The target is a winged helix-turn-helix transcriptional regulator from Pseudomonadota.

Target sequence: MQKNAHRAVELLKCLSNEYRLMLICTLAGGELSVGELNQCMPFLSQSALSQHLAVLRDAGLVNTQRQSQSIVYYLSDSPGLELVEKLNQIYSDAAETE

Starting nanobody binder, numbered sequentially: QVQLQESGGGLVQAGGSLRLSCAVSGSISGIIQLGWYRQAPGKQREFVASIIGSGIMMYRDSVKGRFTISRDNAKNTVYLQMNSLKPEDTAVYYCNAILRGRDGRHKIYQYWGQGTQVTVSS

The two are predicted to dock like this:
Amino acid sequence: MQKNAHRAVELLKCLSNEYRLMLICTLAGGELSVGELNQCMPFLSQSALSQHLAVLRDAGLVNTQRQSQSIVYYLSDSPGLELVEKLNQIYSDAAETE
Amino acid sequence: QVQLQESGGGLVQAGGSLRLSCAVSGSISGIIQLGWYRQAPGKQREFVASIIGSGIMMYRDSVKGRFTISRDNAKNTVYLQMNSLKPEDTAVYYCNAILRGRDGRHKIYQYWGQGTQVTVSS
């Protein structure tokens, strides 16, 4: 049937979480380890943070790379991230003061 | 070297409003996020609100709808507009900045302000 509709719905389900949106936006500036992401989001347990990262990785939105004794997360080449970029533009304009 | 300067704290009656400001100055290499935390006497520091460099905002549930975080990118200043204040909002409010490292040693650096007292009387 409509494979593009299914992919769109699965993307939206992945993005319908404030923490996962925050993780994507945080990683937009470059790769970070789980520990560094946890400094950005200290209100999450490391296990909860890892679960959100797993959802993002399974959806193809983030990838991992080994760096020495650490694993770093970075944004993939997924075209689905264009939706997050649009959301950031909308809410970045709303967040600024003039 | 990065400095955070908070202002805007004070004493206010319940139901009142305050606006906190935090200016970020120094060698700013790239802002990952700016935020506000608070610590009441005898309690652990808790998250209040943050704004990611891209503009996504997050709030503690207990302040949603009452507090608004915003920023002025030209001045590297973050604000917290606090409306409908309650006595349980009484705390020292700390500005927090997380910046992208460019020195090859750390990918991020975290900075804290000295805090500004907010007291809400009933």

All structures and binding outcomes here are computed, not measured.

## Trial 1

What happens when the binder takes Ser50 to Thr in CDR2 and Ile98 to Gln in CDR3?

Prediction: The pair is computed to be unfavorable. Gln98 adds hydrogen bonds to the backbone of target Gln39 and Cys40, but Thr50 loses a faint touch on target Met22. Binder Lys107 also lets go of target Glu31 and Gln67, and such losses may outweigh the new bonds.

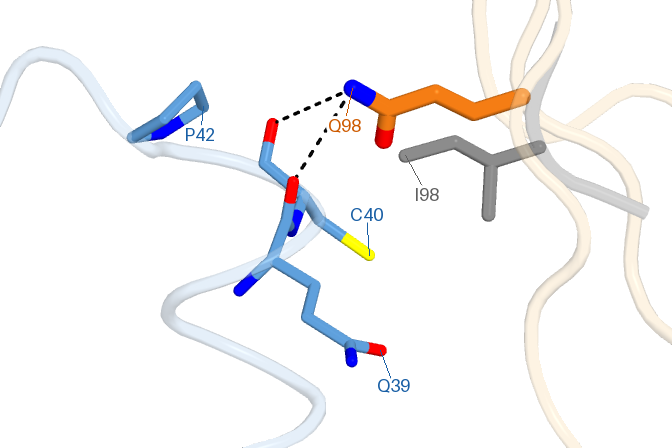
Ile98 to Gln, with the old side chain gray, the new one orange, and target Gln39, Cys40 and Pro42 blue. Dashes in these pictures mark polar contacts in a single prediction; the discussion ignores those that don't recur across predictions.

## Trial 2

How do Ile51 to Ser, Ser54 to Val and Met58 to Tyr in CDR2 fare with Ile108 to Lys in CDR3?

Prediction: They are computed to be strongly unfavorable. Met58 lay against target Glu18, Tyr19, Met22 and Phe43, and Ile108 against target Glu36 and Gln39. The variant has no reliable placement, so the cause stays open.

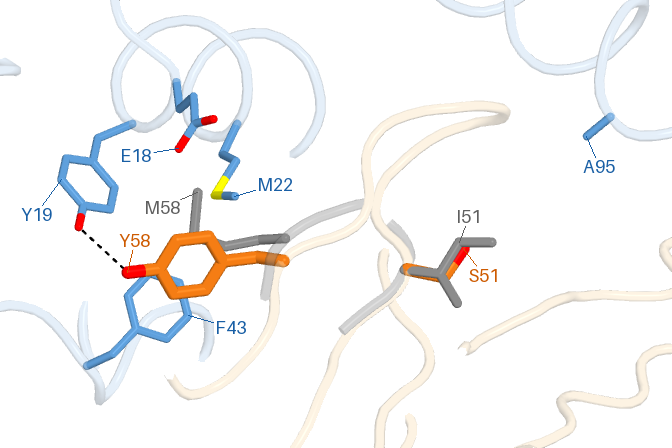
Met58 to Tyr and Ile51 to Ser, with target Glu18, Tyr19, Met22, Phe43 and Ala95.

## Trial 3

What comes of Ile32 to Phe in CDR1, together with Ser50 to Ala, Ile56 to Asn and Ile98 to Val?

Prediction: The computed effect is very unfavorable, with no dependable bound structure. Ile56 and Ile98 covered target Cys25 and Cys40, respectively, and polar or shorter side chains may cover them less well.

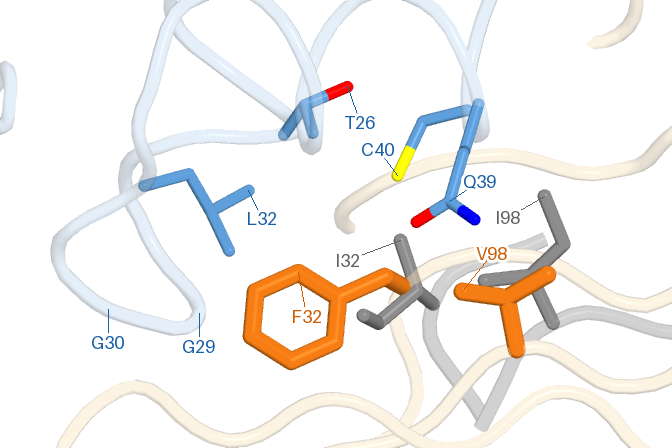
Ile32 to Phe and Ile98 to Val, with target Thr26, Leu32, Gln39 and Cys40.

## Trial 4

What about Ile32 to Glu, Met58 to Ile, Lys107 to His and Ile108 to Asp?

Prediction: This set is computed to be highly unfavorable. Lys107 and Ile108 both met target Glu36, so removing a positive charge and adding a negative one could cause repulsion. The variant's position is too uncertain to confirm this.

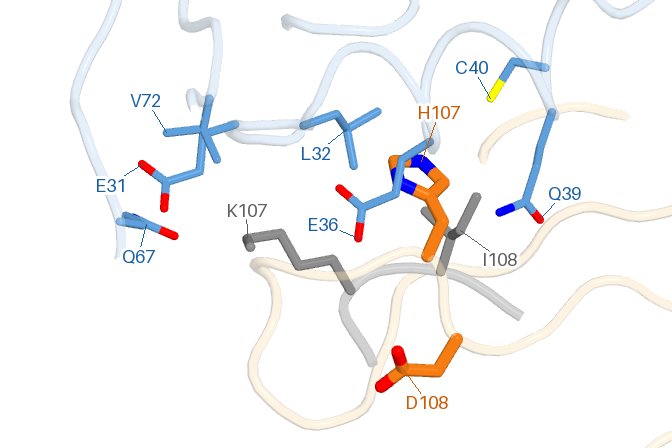
Lys107 to His and Ile108 to Asp, overlaid on the parent's pose, with target Glu31, Glu36, Gln39 and Gln67.

## Trial 5

How does the binder respond to Gly55 to Arg in CDR2 and Ile98 to Val?

Prediction: The combination is computed to be strongly unfavorable. Arg55 gains packing and a backbone hydrogen bond with target Asn88. However, the shorter Val98 only grazes target Cys40, and binder Arg100 loses its bond to target Thr26. Giving up glycine's flexibility may also strain the loop.

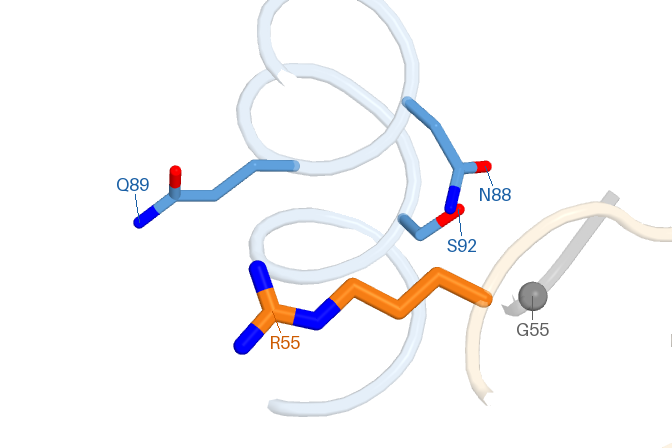
Gly55 to Arg, with target Asn88, Gln89 and Ser92.

## Trial 6

What follows from Met58 to Asn and Lys107 to Asn?

Prediction: The result is computed to be about neutral, and the parent sequence stays. Asn58 keeps only target Phe43, while Asn107 trades a wider reach for a hydrogen bond to target Glu36. New contacts elsewhere, including binder Phe47 against target Pro42, may compensate.

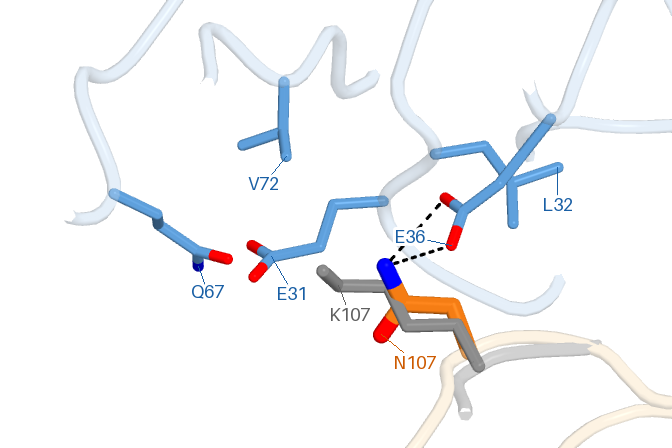
Lys107 to Asn, with target Glu31, Leu32, Glu36 and Gln67.

## Trial 7

What do Arg100 to Asn and Gln110 to Ile do in CDR3?

Prediction: They are computed to be unfavorable. Asn100 keeps a bond to the backbone of target Gly29 but loses the one to Thr26, along with arginine's packing on Gly29 and Gly30. Ile110 settles against target Gln39, though binder Ile108 leaves it.

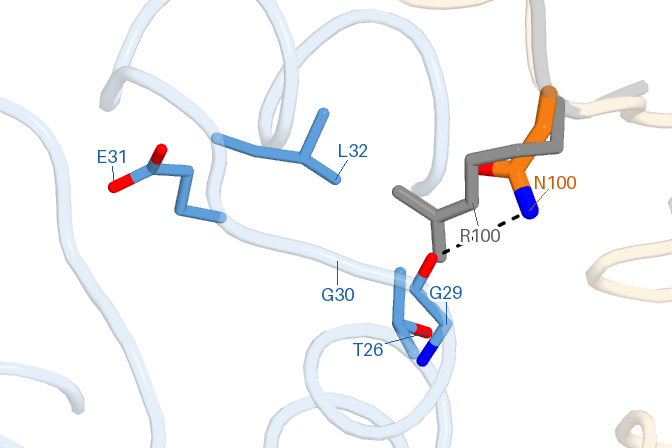
Arg100 to Asn, with target Thr26, Gly29 and Gly30.

## Trial 8

How do Met58 to Glu and Lys107 to Arg compare with the parent sequence?

Prediction: The pair is computed to be favorable, and both replacements enter the parent sequence. Arg107 keeps lysine's contacts and adds a salt bridge to target Glu36, a plausible source of the gain. Glu58 still rests on target Tyr19 and Phe43, but brings a like charge near target Glu18, which loses its salt bridge to binder Lys64.

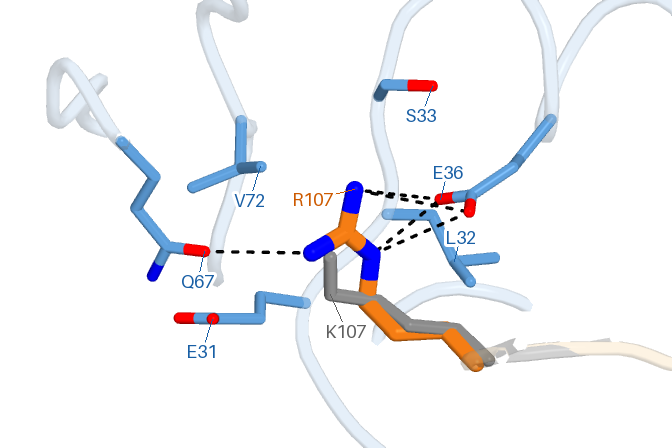
Lys107 to Arg, with target Glu31, Leu32, Glu36 and Gln67.

## Trial 9

What is the effect of Ile56 to Phe and Ile98 to Phe?

Prediction: The computed effect is roughly neutral, so neither is kept. Phe56 extends from target Leu21 and Met22 to Cys25, Val84 and Asn88, and Phe98 adds target Gln39. Binder Gln33, Tyr37 and Ser54 lose packing, perhaps cancelling those gains.

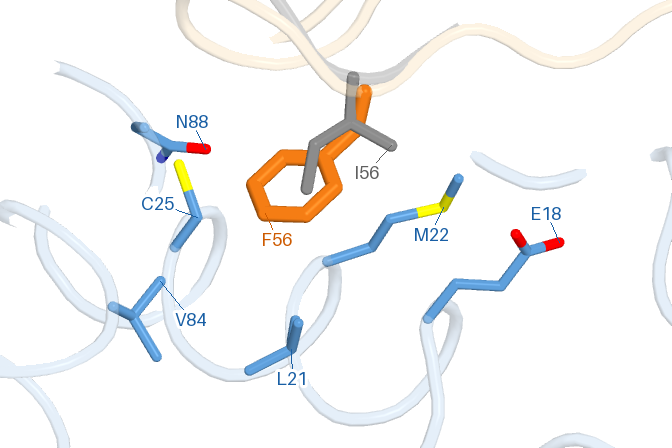
Ile56 to Phe, with target Leu21, Met22, Cys25, Val84 and Asn88.

## Trial 10

Where do Glu58 to Ala and Arg107 to Leu leave the design?

Prediction: Together they are computed to be very unfavorable. Ala58 removes the like charge near target Glu18 but loses target Tyr19. Leu107 still touches target Leu32 and Glu36, yet cannot form the salt bridge or the hydrogen bond to target Gln67. This acidic patch appears to prefer a polar partner.

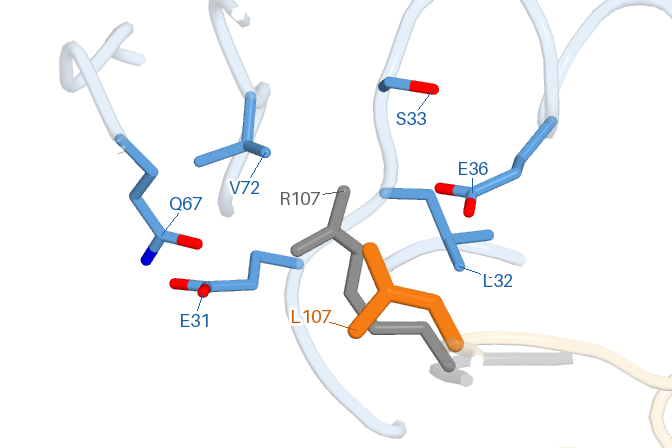
Arg107 to Leu, with target Glu31, Leu32, Glu36 and Gln67.

## Trial 11

What results from Ile52 to Leu, Ser54 to Lys, Ile56 to Leu and Arg100 to Gln?

Prediction: The group is computed to be unfavorable. Leu52 only brushes target Met22, and Lys54 leaves target Cys25, which Leu56 picks up. Gln100 bonds to the backbone of target Gly29 instead of Thr26. Looser CDR2 packing may contribute.

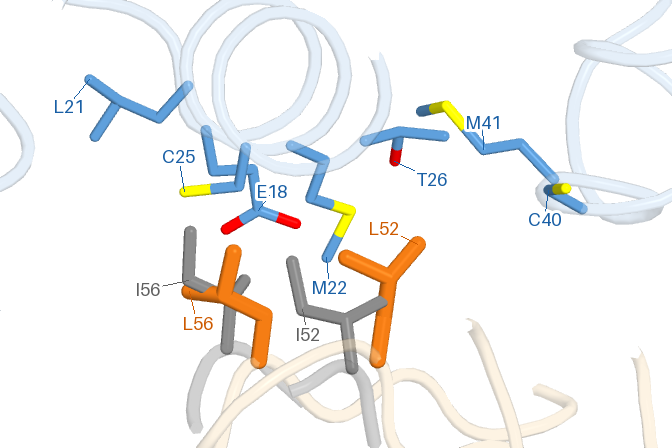
Ile56 to Leu and Ile52 to Leu, with target Leu21, Met22, Cys25 and Cys40.

## Trial 12

How does Ile52 to Leu fare alongside Arg100 to Ile?

Prediction: A strongly unfavorable change is computed. Leu52 keeps target Met22 and Ile100 keeps target Gly29, but the binder shifts position. Isoleucine's side chain cannot hydrogen-bond to the backbone of target Thr26, so an anchor may be missing.

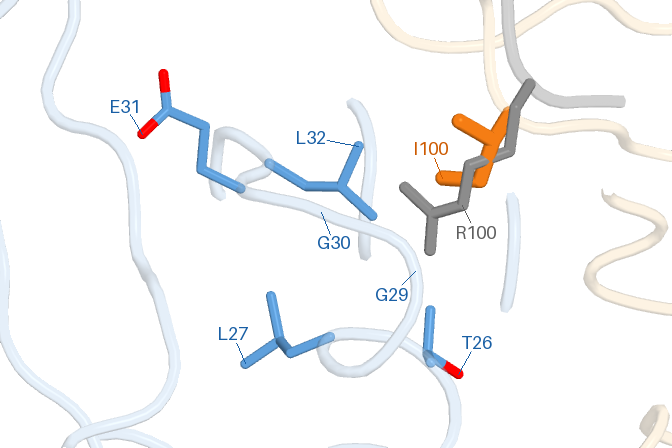
Arg100 to Ile, with target Thr26, Gly29 and Gly30.

## Trial 13

What happens with Ile52 to Phe and Arg100 to His?

Prediction: These are computed to be favorable and join the parent sequence. Where Ile52 reached only target Met22, Phe52 also meets Cys40, Met41 and Phe43, apparently filling a hydrophobic patch. His100 preserves the bond to target Thr26 and lies against target Gly29 and Gly30. Either replacement could account for the gain.

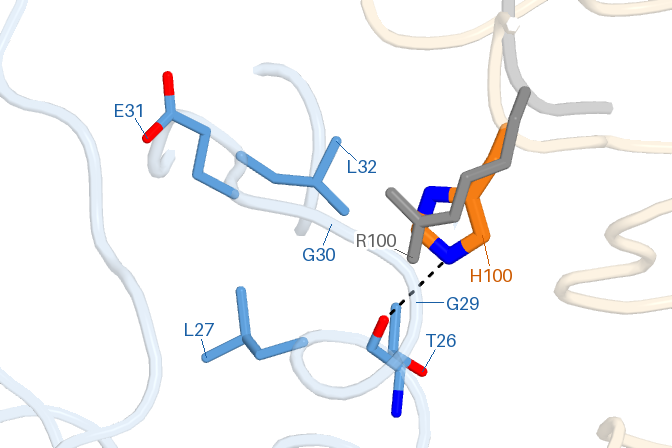
Arg100 to His, with target Thr26, Gly29 and Gly30.

## Trial 14

What do Ile32 to Trp and, in CDR3, Arg102 to Thr bring?

Prediction: The outcome is computed to be highly unfavorable, with no trustworthy binding position. Ile32 sat against target Thr26 and Cys40, where tryptophan may be too bulky. Threonine may also be too short to keep Arg102's bond to the backbone of target Gly29.

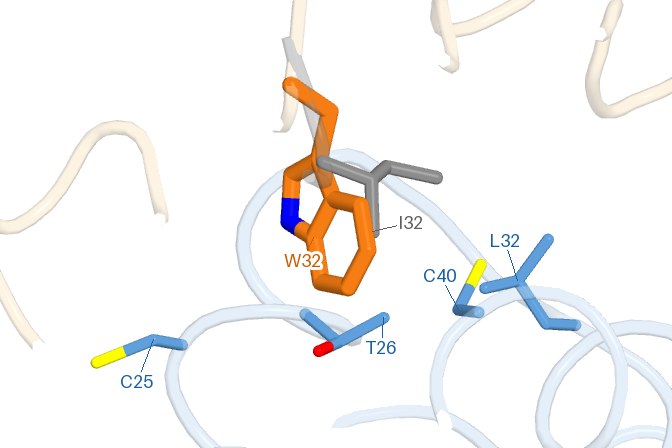
Ile32 to Trp, with target Cys25, Thr26, Leu32 and Cys40.

## Trial 15

How do Phe52 to Met and Ile98 to Leu perform?

Prediction: They are computed to be strongly unfavorable. Leu98 retains target Cys40, but Met52 holds only target Met22, giving up Cys40, Met41 and Phe43. This suggests that the broad aromatic ring matters. Binder Arg107 also loses its bond to target Gln67.

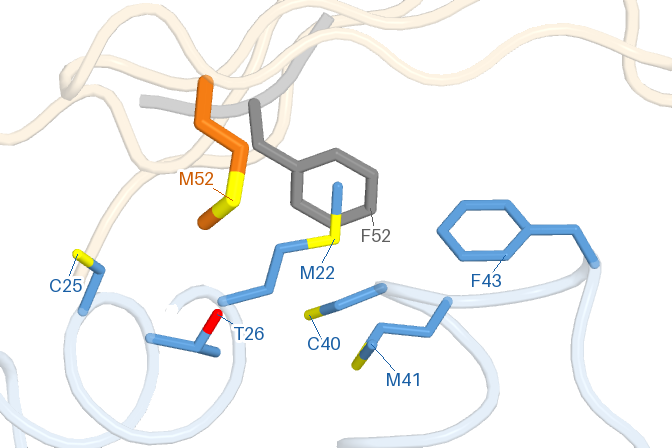
Phe52 to Met, with target Met22, Cys40, Met41 and Phe43.

## Trial 16

What comes of Ser29 to Ala and Gln33 to Val in CDR1, plus Ser54 to Ala and Ile56 to Phe?

Prediction: The set is computed to be favorable and is carried forward. Nonpolar Val33 rests on target Cys40, which Gln33 only skimmed, and Phe56 adds target Leu21 to Glu18 and Met22. Ala54 keeps target Cys25, while position 29 still makes no steady contact. Binder Glu58 also no longer crowds target Glu18. Better hydrophobic packing may help, though no replacement is isolated.

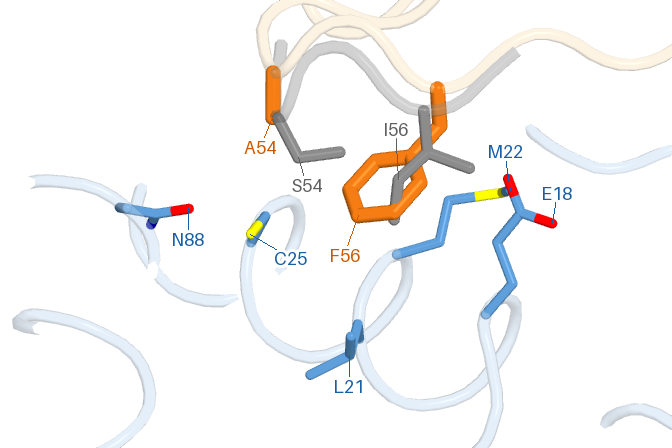
Ile56 to Phe and Ser54 to Ala, with target Glu18, Leu21, Met22 and Cys25.

## What the predictions favor

The best design comes from trial 16. It has a confidently modelled interface and is computed to be far more favorable than the start.

Final sequence: QVQLQESGGGLVQAGGSLRLSCAVSGSIAGIIVLGWYRQAPGKQREFVASIFGAGFMEYRDSVKGRFTISRDNAKNTVYLQMNSLKPEDTAVYYCNAILHGRDGRHRIYQYWGQGTQVTVSS

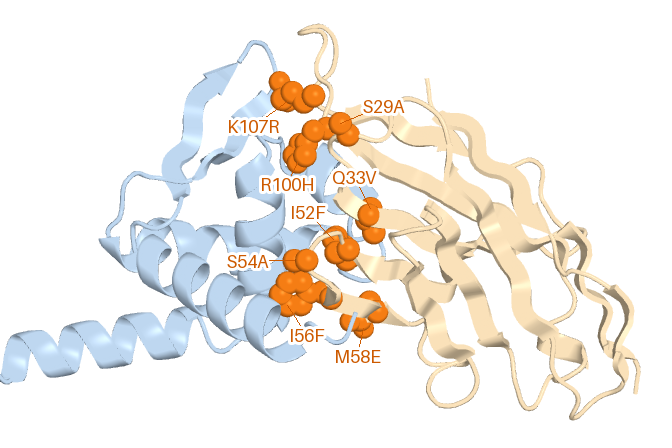
The final complex, with the target pale blue, the binder pale orange and the changed side chains as orange spheres.

The predictions favor nonpolar cover for the target's helical surface. Binder Phe52 spans target Met22, Cys40, Met41 and Phe43, with binder Phe56 on target Leu21 and Met22 and a small Ala54 on target Cys25. Binder Ile32, Val33 and Ile98 surround target Cys40, while framework Tyr37 and Phe47 meet target Pro42.

Polar side chains suit the neighboring sites: binder Arg107 pairs with target Glu36 and Gln67, binder His100 bonds to the backbone of target Thr26, and binder Glu58 bonds to target Tyr19.

Since replacements always came in groups, the warnings are tentative. The predictions argue against aromatic or acidic residues at binder position 32, Leu or Met at 52, Val at 98, purely nonpolar side chains at 100 or 107, and charges at 108.